Student: An arginine stands out at this site, reaching from a target helix toward neighbouring aspartates on the binder. The target is an Actinomadura protein containing a pyrroline-5-carboxylate reductase catalytic N-terminal domain.

Target sequence: MRFREPAAGAEARAPVIGIVGCGRMGTALAETFAAQRRPVLLASRDGRSASGLAERLPGAGAGGLERVAREADIVALASPLAAIQTEIAPRIRAHVVGKPVIDMSNPCGHDLLGHGSAAELIARLLPGGAVVKAFNCLSARQLAGVARGGVTLTVPIAGDDPRAKQAVRSIIEPAGLDVADAGGLPGSRWIEALAQLLMRLEKQPGPSDAVGFRLLRLIACEATWARP

Starting minibinder: SEKKRKIYEKVIKVLERFLSENFSTDEMIKEIEEEKKLLEEHGDQFSWLYIYFDDLLQAVKSGADPDEIKDMMERIIKIIKKAMKEEEEDD

Backbone model:
């Protein structure tokens, strides 16, 4: 089995969410999941950031990177791609086999050496992990529910394992966010490009400092020339 | 760590040899396979380098343009140097 699912109708405990990285995005995830009363385990490079955050959040714990990856049911990588490649993936690869692994990174000039996306590179670095691209197209404030402008933002996701995508969807939707499934993991190429576009648009002069993504499914007007 | 840095330096030297010396395709394949084996023996902390050497090996075996292979090697060296720099700043 590639990932754990809670048993329906039993003494099911909520899946434990491991968050690797306690920067802005990792903190926003931790706060969001703690507010939902989900169990959270935190790891950080210095250990102190994770411990400090865990002390402030009911039901959160902190631990070393390997322990967090081993004990979590879903592992979220809230770290820069460079750190994932050289530090995090080597240490967690044995512990994420059969688990959903959320890639939140953006390439940001990191050389992918011919891999089509950061998510695809990470999947090669984590053999047996069920990598899902998610959360890379919104800011930490938007994730936390602060800067959404009264709009339900859309989180695009991509991944090859349908059960892992469902597990990730189940943590996105309760945060008041919609999901758009871009298909298999190569769909991450377009999701990463979208994030890059949003960041570029945000920096342009204009009426707003923040941009977000919302998928609008438009109802086609019925053709007036069609007769009953 | 000092051991990790020494291994990075050794890998850079191997790649620099490929860039400066004439190797036949068969010689390059053999050398890359030996380096992959050494990286595997050093443990998972070098798994990302093992993967890049595997990518390089597949490019060589598939008959990729020699200039593309050299470009891959130069890019790998840059990535390793960035990783070494990050290690020094943390130490």

Tutor: That is the target's Arg124, and the binder meets the surrounding surface mainly with helices 3 and 4. Every structure and binding outcome here is computed, with no experimental measurement behind it. Each variant is made from the working design, the best so far, and compared with it.

Student: Does changing the binder's Ile51 to Val improve recognition of the target?

Tutor: Yes, predicted recognition improves. Ile51, in helix 3, packs against the target's Arg124 and Leu125. Valine keeps that packing and adds a backbone hydrogen bond with Arg124, perhaps because a shorter side chain lets the helix settle closer. Val51 enters the working design.

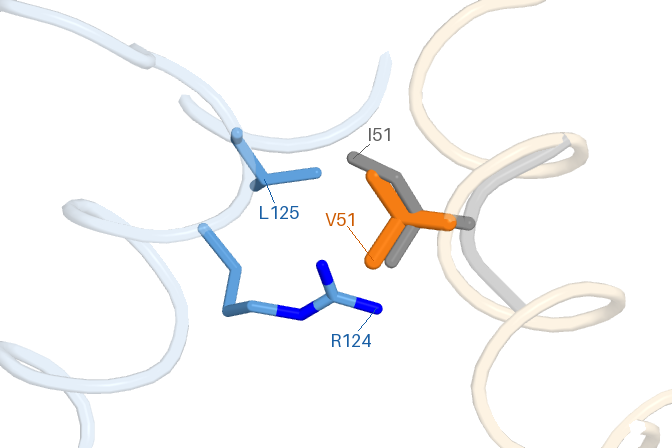
Ile51 to Val beside the target's Arg124 and Leu125, with the old side chain gray, the new one orange and target residues blue. In every panel, a dashed line is a polar contact in that particular model; the text goes by what most predictions agree on, which may be fewer bonds.

Student: Will the target be bound less tightly after changing Trp48 to Ala?

Tutor: Yes, far less tightly, the prediction says. This helix 3 tryptophan lies against the target's Gln85 and Thr86. With alanine, no reliable binding arrangement emerges, suggesting that the broad ring supplies surface a methyl group cannot replace.

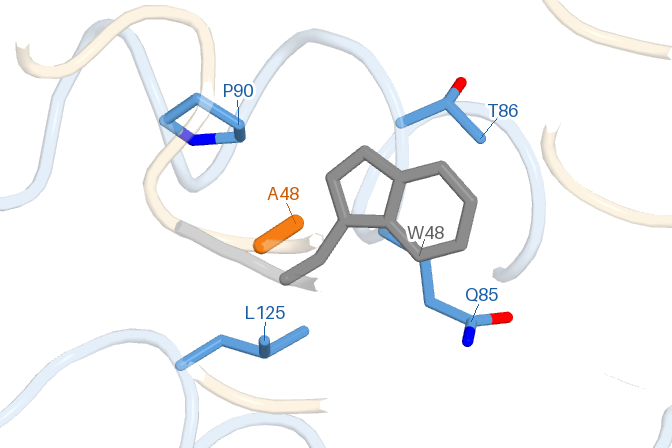
Trp48 to Ala, with the target's Gln85, Thr86, Pro90 and Leu125.

Student: Is the Asp44 to Ile variant predicted to be the better binder?

Tutor: No, it is predicted to be much worse. From a binder loop, Asp44 touches the target's Arg93 and forms a salt bridge with it. Isoleucine still touches it but has no charge to offer. The binder's Ser47 gains a hydrogen bond to Arg93, apparently too little compensation.

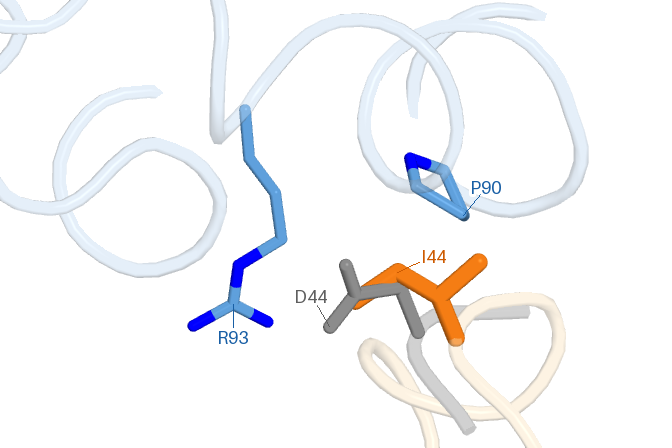
Asp44 to Ile near the target's Pro90 and Arg93.

Student: Do Asp54 to Asn, Asp55 to Glu and Glu86 to Gln together improve recognition?

Tutor: No, modelled recognition worsens sharply. Both helix 3 aspartates pair with the target's Arg124, and Asp55 also hydrogen-bonds to the target's His115. Glu86, in helix 4, only grazes the target's Ala82. The variant has no dependable placement. Disturbing the acidic pair is a plausible cause, but the three changes cannot be separated here.

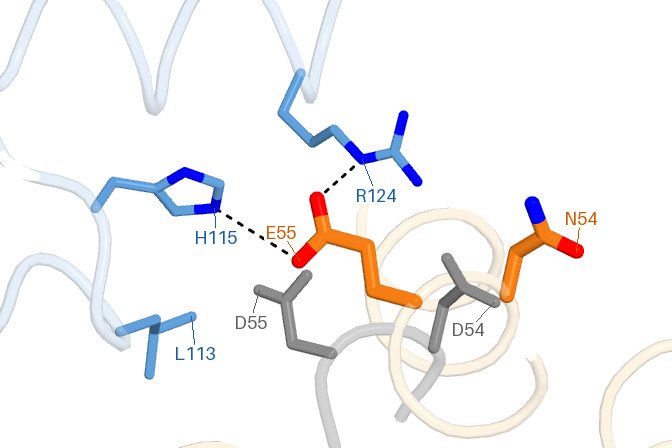
Asp54 to Asn and Asp55 to Glu, with the target's Leu113, His115 and Arg124.

Student: Will binding be weaker with Asp44 to Pro, Ser47 to Val and Ala83 to Phe?

Tutor: Yes, it is expected to be far weaker. Asp44 and helix 3's Ser47 both meet the target's Arg93, while Ala83 in helix 4 brushes the target's Thr86. The variant finds no convincing fit. Proline removes a charge and restricts the loop, and the other changes add bulk, so any of them could contribute.

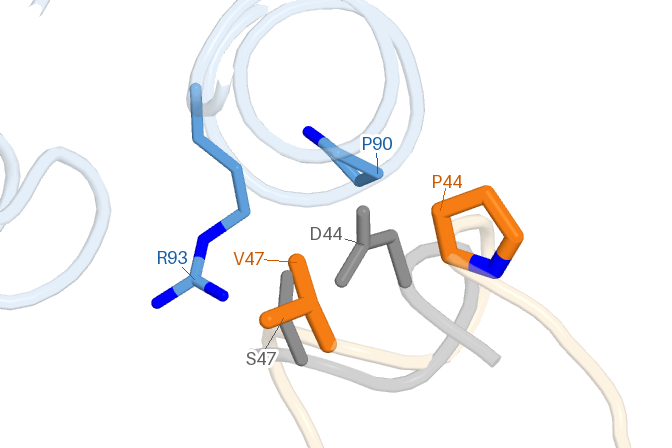
Asp44 to Pro and Ser47 to Val by the target's Pro90 and Arg93.

Student: Is Asp55 to Glu alone predicted to make a better binder?

Tutor: No, a much worse one. Glutamate retains the hydrogen bond to the target's His115 and the salt bridge to Arg124, so the contacts don't explain the drop. Its longer, more flexible side chain may make the same interactions at greater cost.

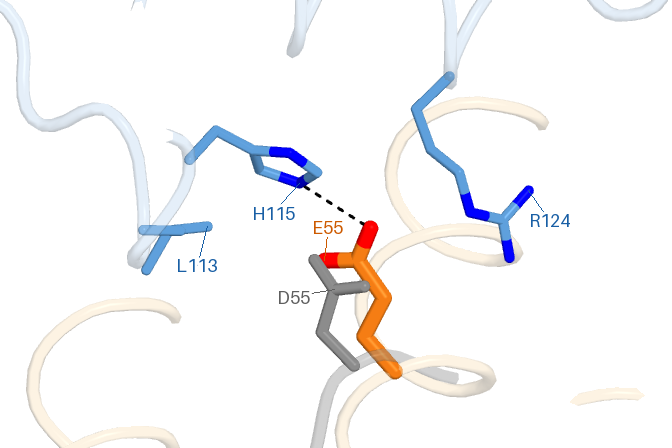
Asp55 to Glu among the target's Leu113, His115 and Arg124.

Student: Does Ala83 to Ser confer improved recognition?

Tutor: No, computed recognition is far poorer. Either residue only skims the target's Thr86, leaving no contact change to blame. Serine is more polar and less helix-friendly than alanine, which might matter within helix 4.

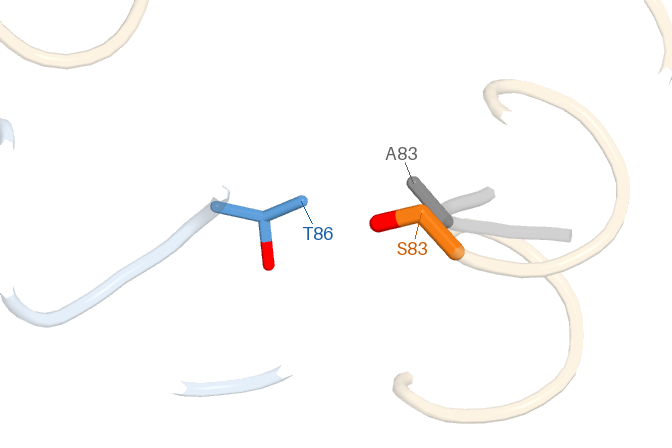
Ala83 to Ser next to the target's Thr86.

Student: Will the target be held less tightly after Trp48 to Thr, Val51 to Glu and Ile76 to Val?

Tutor: Yes, much less tightly in the model, with no trustworthy arrangement of the complex. The changes remove the ring from the target's Gln85 and Thr86, put a charge where valine meets Arg124 and Leu125, and shorten a helix 4 side chain resting on Leu113. Losing the tryptophan might suffice, judging by the alanine variant, but no change is isolated.

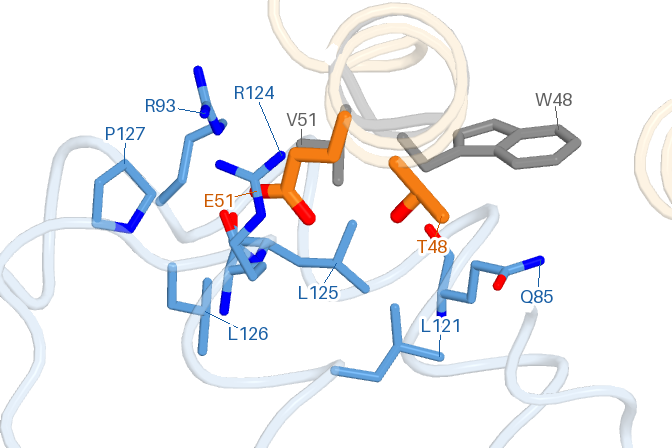
Trp48 to Thr and Val51 to Glu, overlaid on the earlier design's pose near the target's Gln85, Arg93, Arg124 and Leu125.

Student: Is the Tyr52 to Phe variant predicted to bind better?

Tutor: Yes, it is predicted better. Tyr52, in helix 3, hydrogen-bonds to the target's Gln85 and packs against Gln85 and Leu113. Phenylalanine has no persistent target contact, while the binder's Ile79 shifts from the target's Asp111 to Leu113. The contacts give no clear reason, though burying the hydroxyl may have cost more than its hydrogen bond repaid. Phe52 is carried forward.

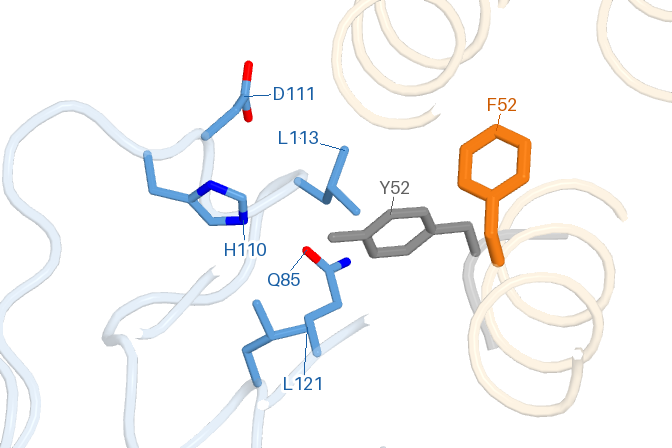
Tyr52 to Phe, with the target's Gln85, Asp111, Leu113 and Leu121.

Student: Does combining Ser47 to Val, Ala83 to Phe and Glu86 to Tyr improve recognition?

Tutor: No, predicted recognition falls steeply. Val47 adds the target's Pro90 to the Arg93 contact. Phe83 spreads across the target's Ala82, Gln85, Thr86 and His110, while position 86 trades a faint touch on Arg45 for one on Ala82. The binder's Arg75 also leaves the target's Leu113. The added bulk may distort the fit, though no single change can be blamed.

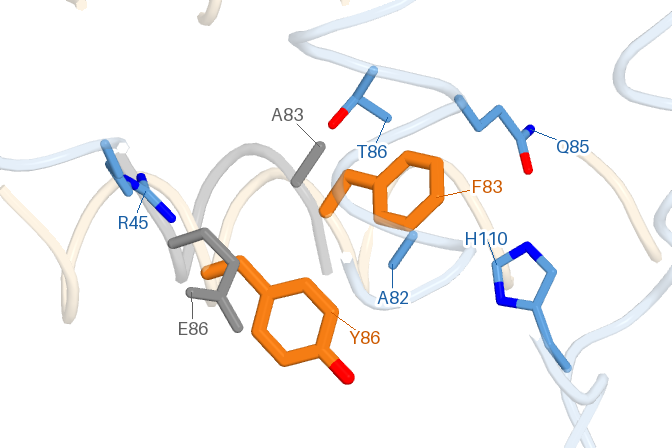
Ala83 to Phe and Glu86 to Tyr, with the target's Arg45, Ala82, Gln85, Thr86 and His110.

Student: Will the target be bound less tightly after Lys4 to Leu, Arg75 to Gln and Glu86 to Phe?

Tutor: No, it is predicted to be bound more tightly. Lys4, in helix 1, only grazes the target's Thr86 by now, and leucine has no lasting contact. In helix 4, Gln75 still rests on the target's Asp111 but gives up arginine's salt bridge and its Leu113 contact.

Phe86 packs against the target's Arg45, which glutamate hardly reached, and the binder's Phe52 now meets Leu113. That packing may outweigh both the lost bridge and the binder's Asp71 coming near the like-charged Asp111. Credit belongs to the set, and all three changes enter the working design.

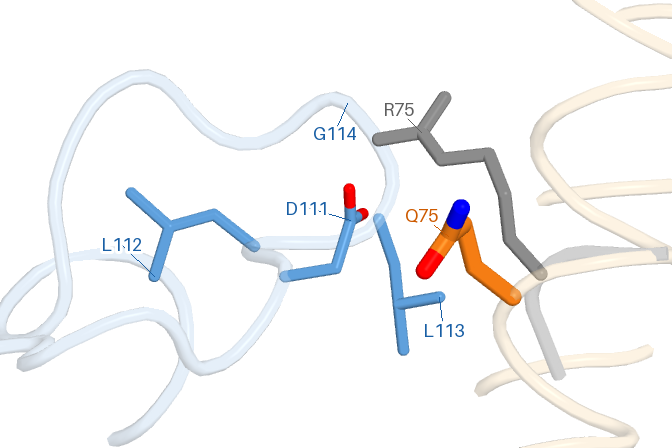
Arg75 to Gln beside the target's Asp111, Leu112, Leu113 and Gly114.

Student: Is the Ile76 to Met variant predicted to be the better binder?

Tutor: No, it is predicted to be comparable. Both side chains pack against the target's Leu113, which suggests that either hydrophobic shape serves. The working design keeps isoleucine.

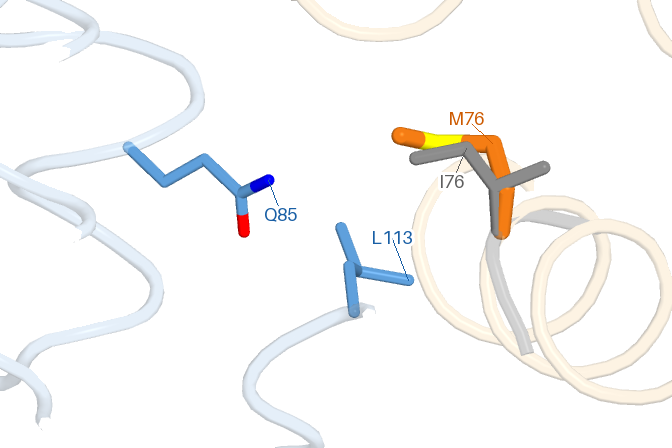
Ile76 to Met near the target's Gln85 and Leu113.

Student: Does Trp48 to Gln improve recognition?

Tutor: No, modelled recognition is far worse. Tryptophan now covers the target's Pro90 as well as Gln85 and Thr86, and with glutamine the complex has no credible pose. As with alanine and threonine, the likely problem is losing the large, flat ring.

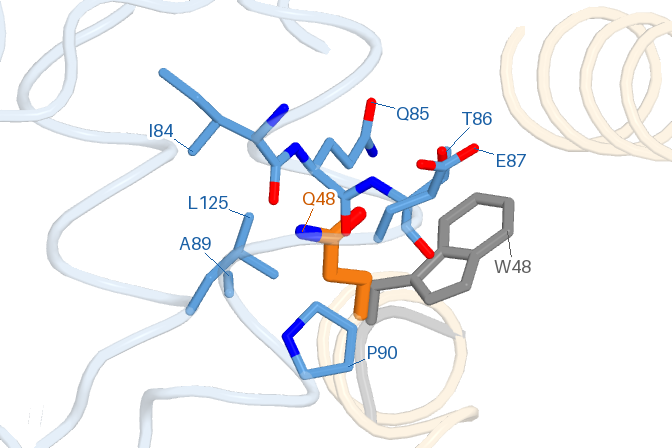
Trp48 to Gln, superimposed on the earlier design's pose by the target's Gln85, Thr86, Pro90 and Leu125.

Student: Will binding loosen after Asp44 to Ser, Asp55 to Glu and Ile79 to Leu?

Tutor: Yes, it is expected to loosen greatly. Ser44 loses the bridge to the target's Arg93 and just brushes Pro90. Glu55 keeps its polar partners and adds packing on the target's His115. In helix 4, Leu79 moves off the target's His110 and Leu113 toward Ala82, Gln85 and Thr86. Changes at 44 and 55 have each hurt alone, so leucine's own effect is unclear.

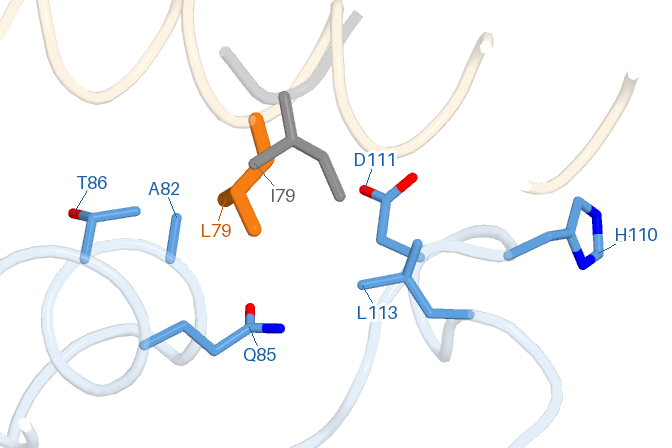
Ile79 to Leu, with the target's Ala82, Gln85, Thr86, His110 and Leu113.

Student: Is Ser47 to Asn predicted to give a better binder?

Tutor: No, it is predicted to be far worse. Asparagine keeps serine's packing on the target's Arg93 and adds a hydrogen bond, so the contacts alone don't account for this. Space may be tight, which would also fit the two variants carrying valine here.

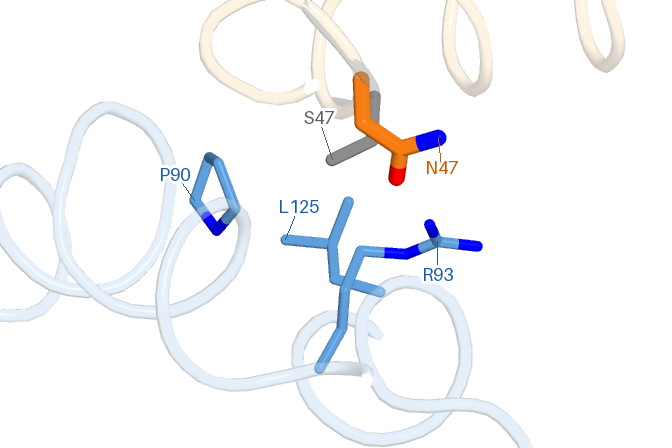
Ser47 to Asn beside the target's Pro90, Arg93 and Leu125.

Student: Does Met72 to Ile confer improved recognition?

Tutor: No, computed recognition drops a long way. Both residues hardly reach the target's Leu113 from helix 4, but their neighbours shift. The binder's Ile76 loses Leu113 and Ile79 loses the target's His110, while Gln75 gains packing and a hydrogen bond at Leu113, and Phe52 reaches the target's Leu121. The branched side chain may unsettle how the helix sits.

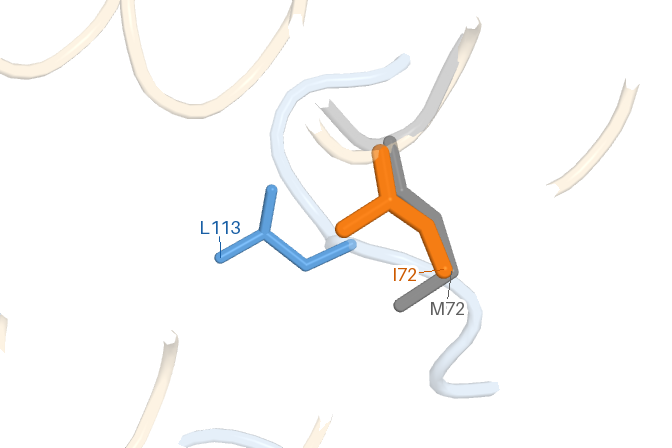
Met72 to Ile near the target's Leu113.

Student: Which design is best overall, and what does this target want?

Tutor: The best carries Lys4 to Leu, Ile51 to Val, Tyr52 to Phe, Arg75 to Gln and Glu86 to Phe. It is predicted to bind far better than the start, with a confidently modelled interface.

Final sequence: SEKLRKIYEKVIKVLERFLSENFSTDEMIKEIEEEKKLLEEHGDQFSWLYVFFDDLLQAVKSGADPDEIKDMMEQIIKIIKKAMKFEEEDD

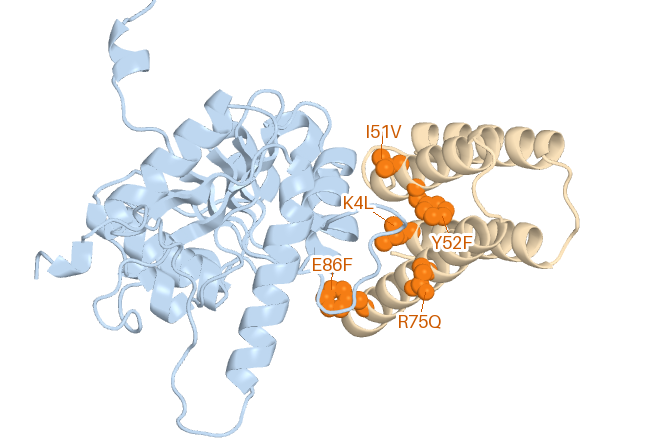
The final complex, with the target pale blue, the binder pale orange and side chains that differ from the start as orange spheres.

Tutor: The predictions favor a large aromatic ring, the binder's Trp48, over the target's Gln85, Thr86 and Pro90, and a compact Val51 against Arg124 and Leu125. They favor short acids opposite the target's arginines: Asp44 for Arg93, and Asp55 for Arg124 and His115. The binder's Asp54 and Asp90 also bridge to Arg124 and Arg45 respectively, though neither is tested alone.

The target's Leu113 suits hydrophobic company from the binder's Phe52, Ile79 and either isoleucine or methionine at 76. Leu4, Gln75 and Phe86 are supported only as a group.

On the binder, the predictions argue against replacing Trp48, neutralizing Asp44, lengthening Asp55 or enlarging Ser47. They also favor keeping Met72 and Ala83, however slight their contact with the target.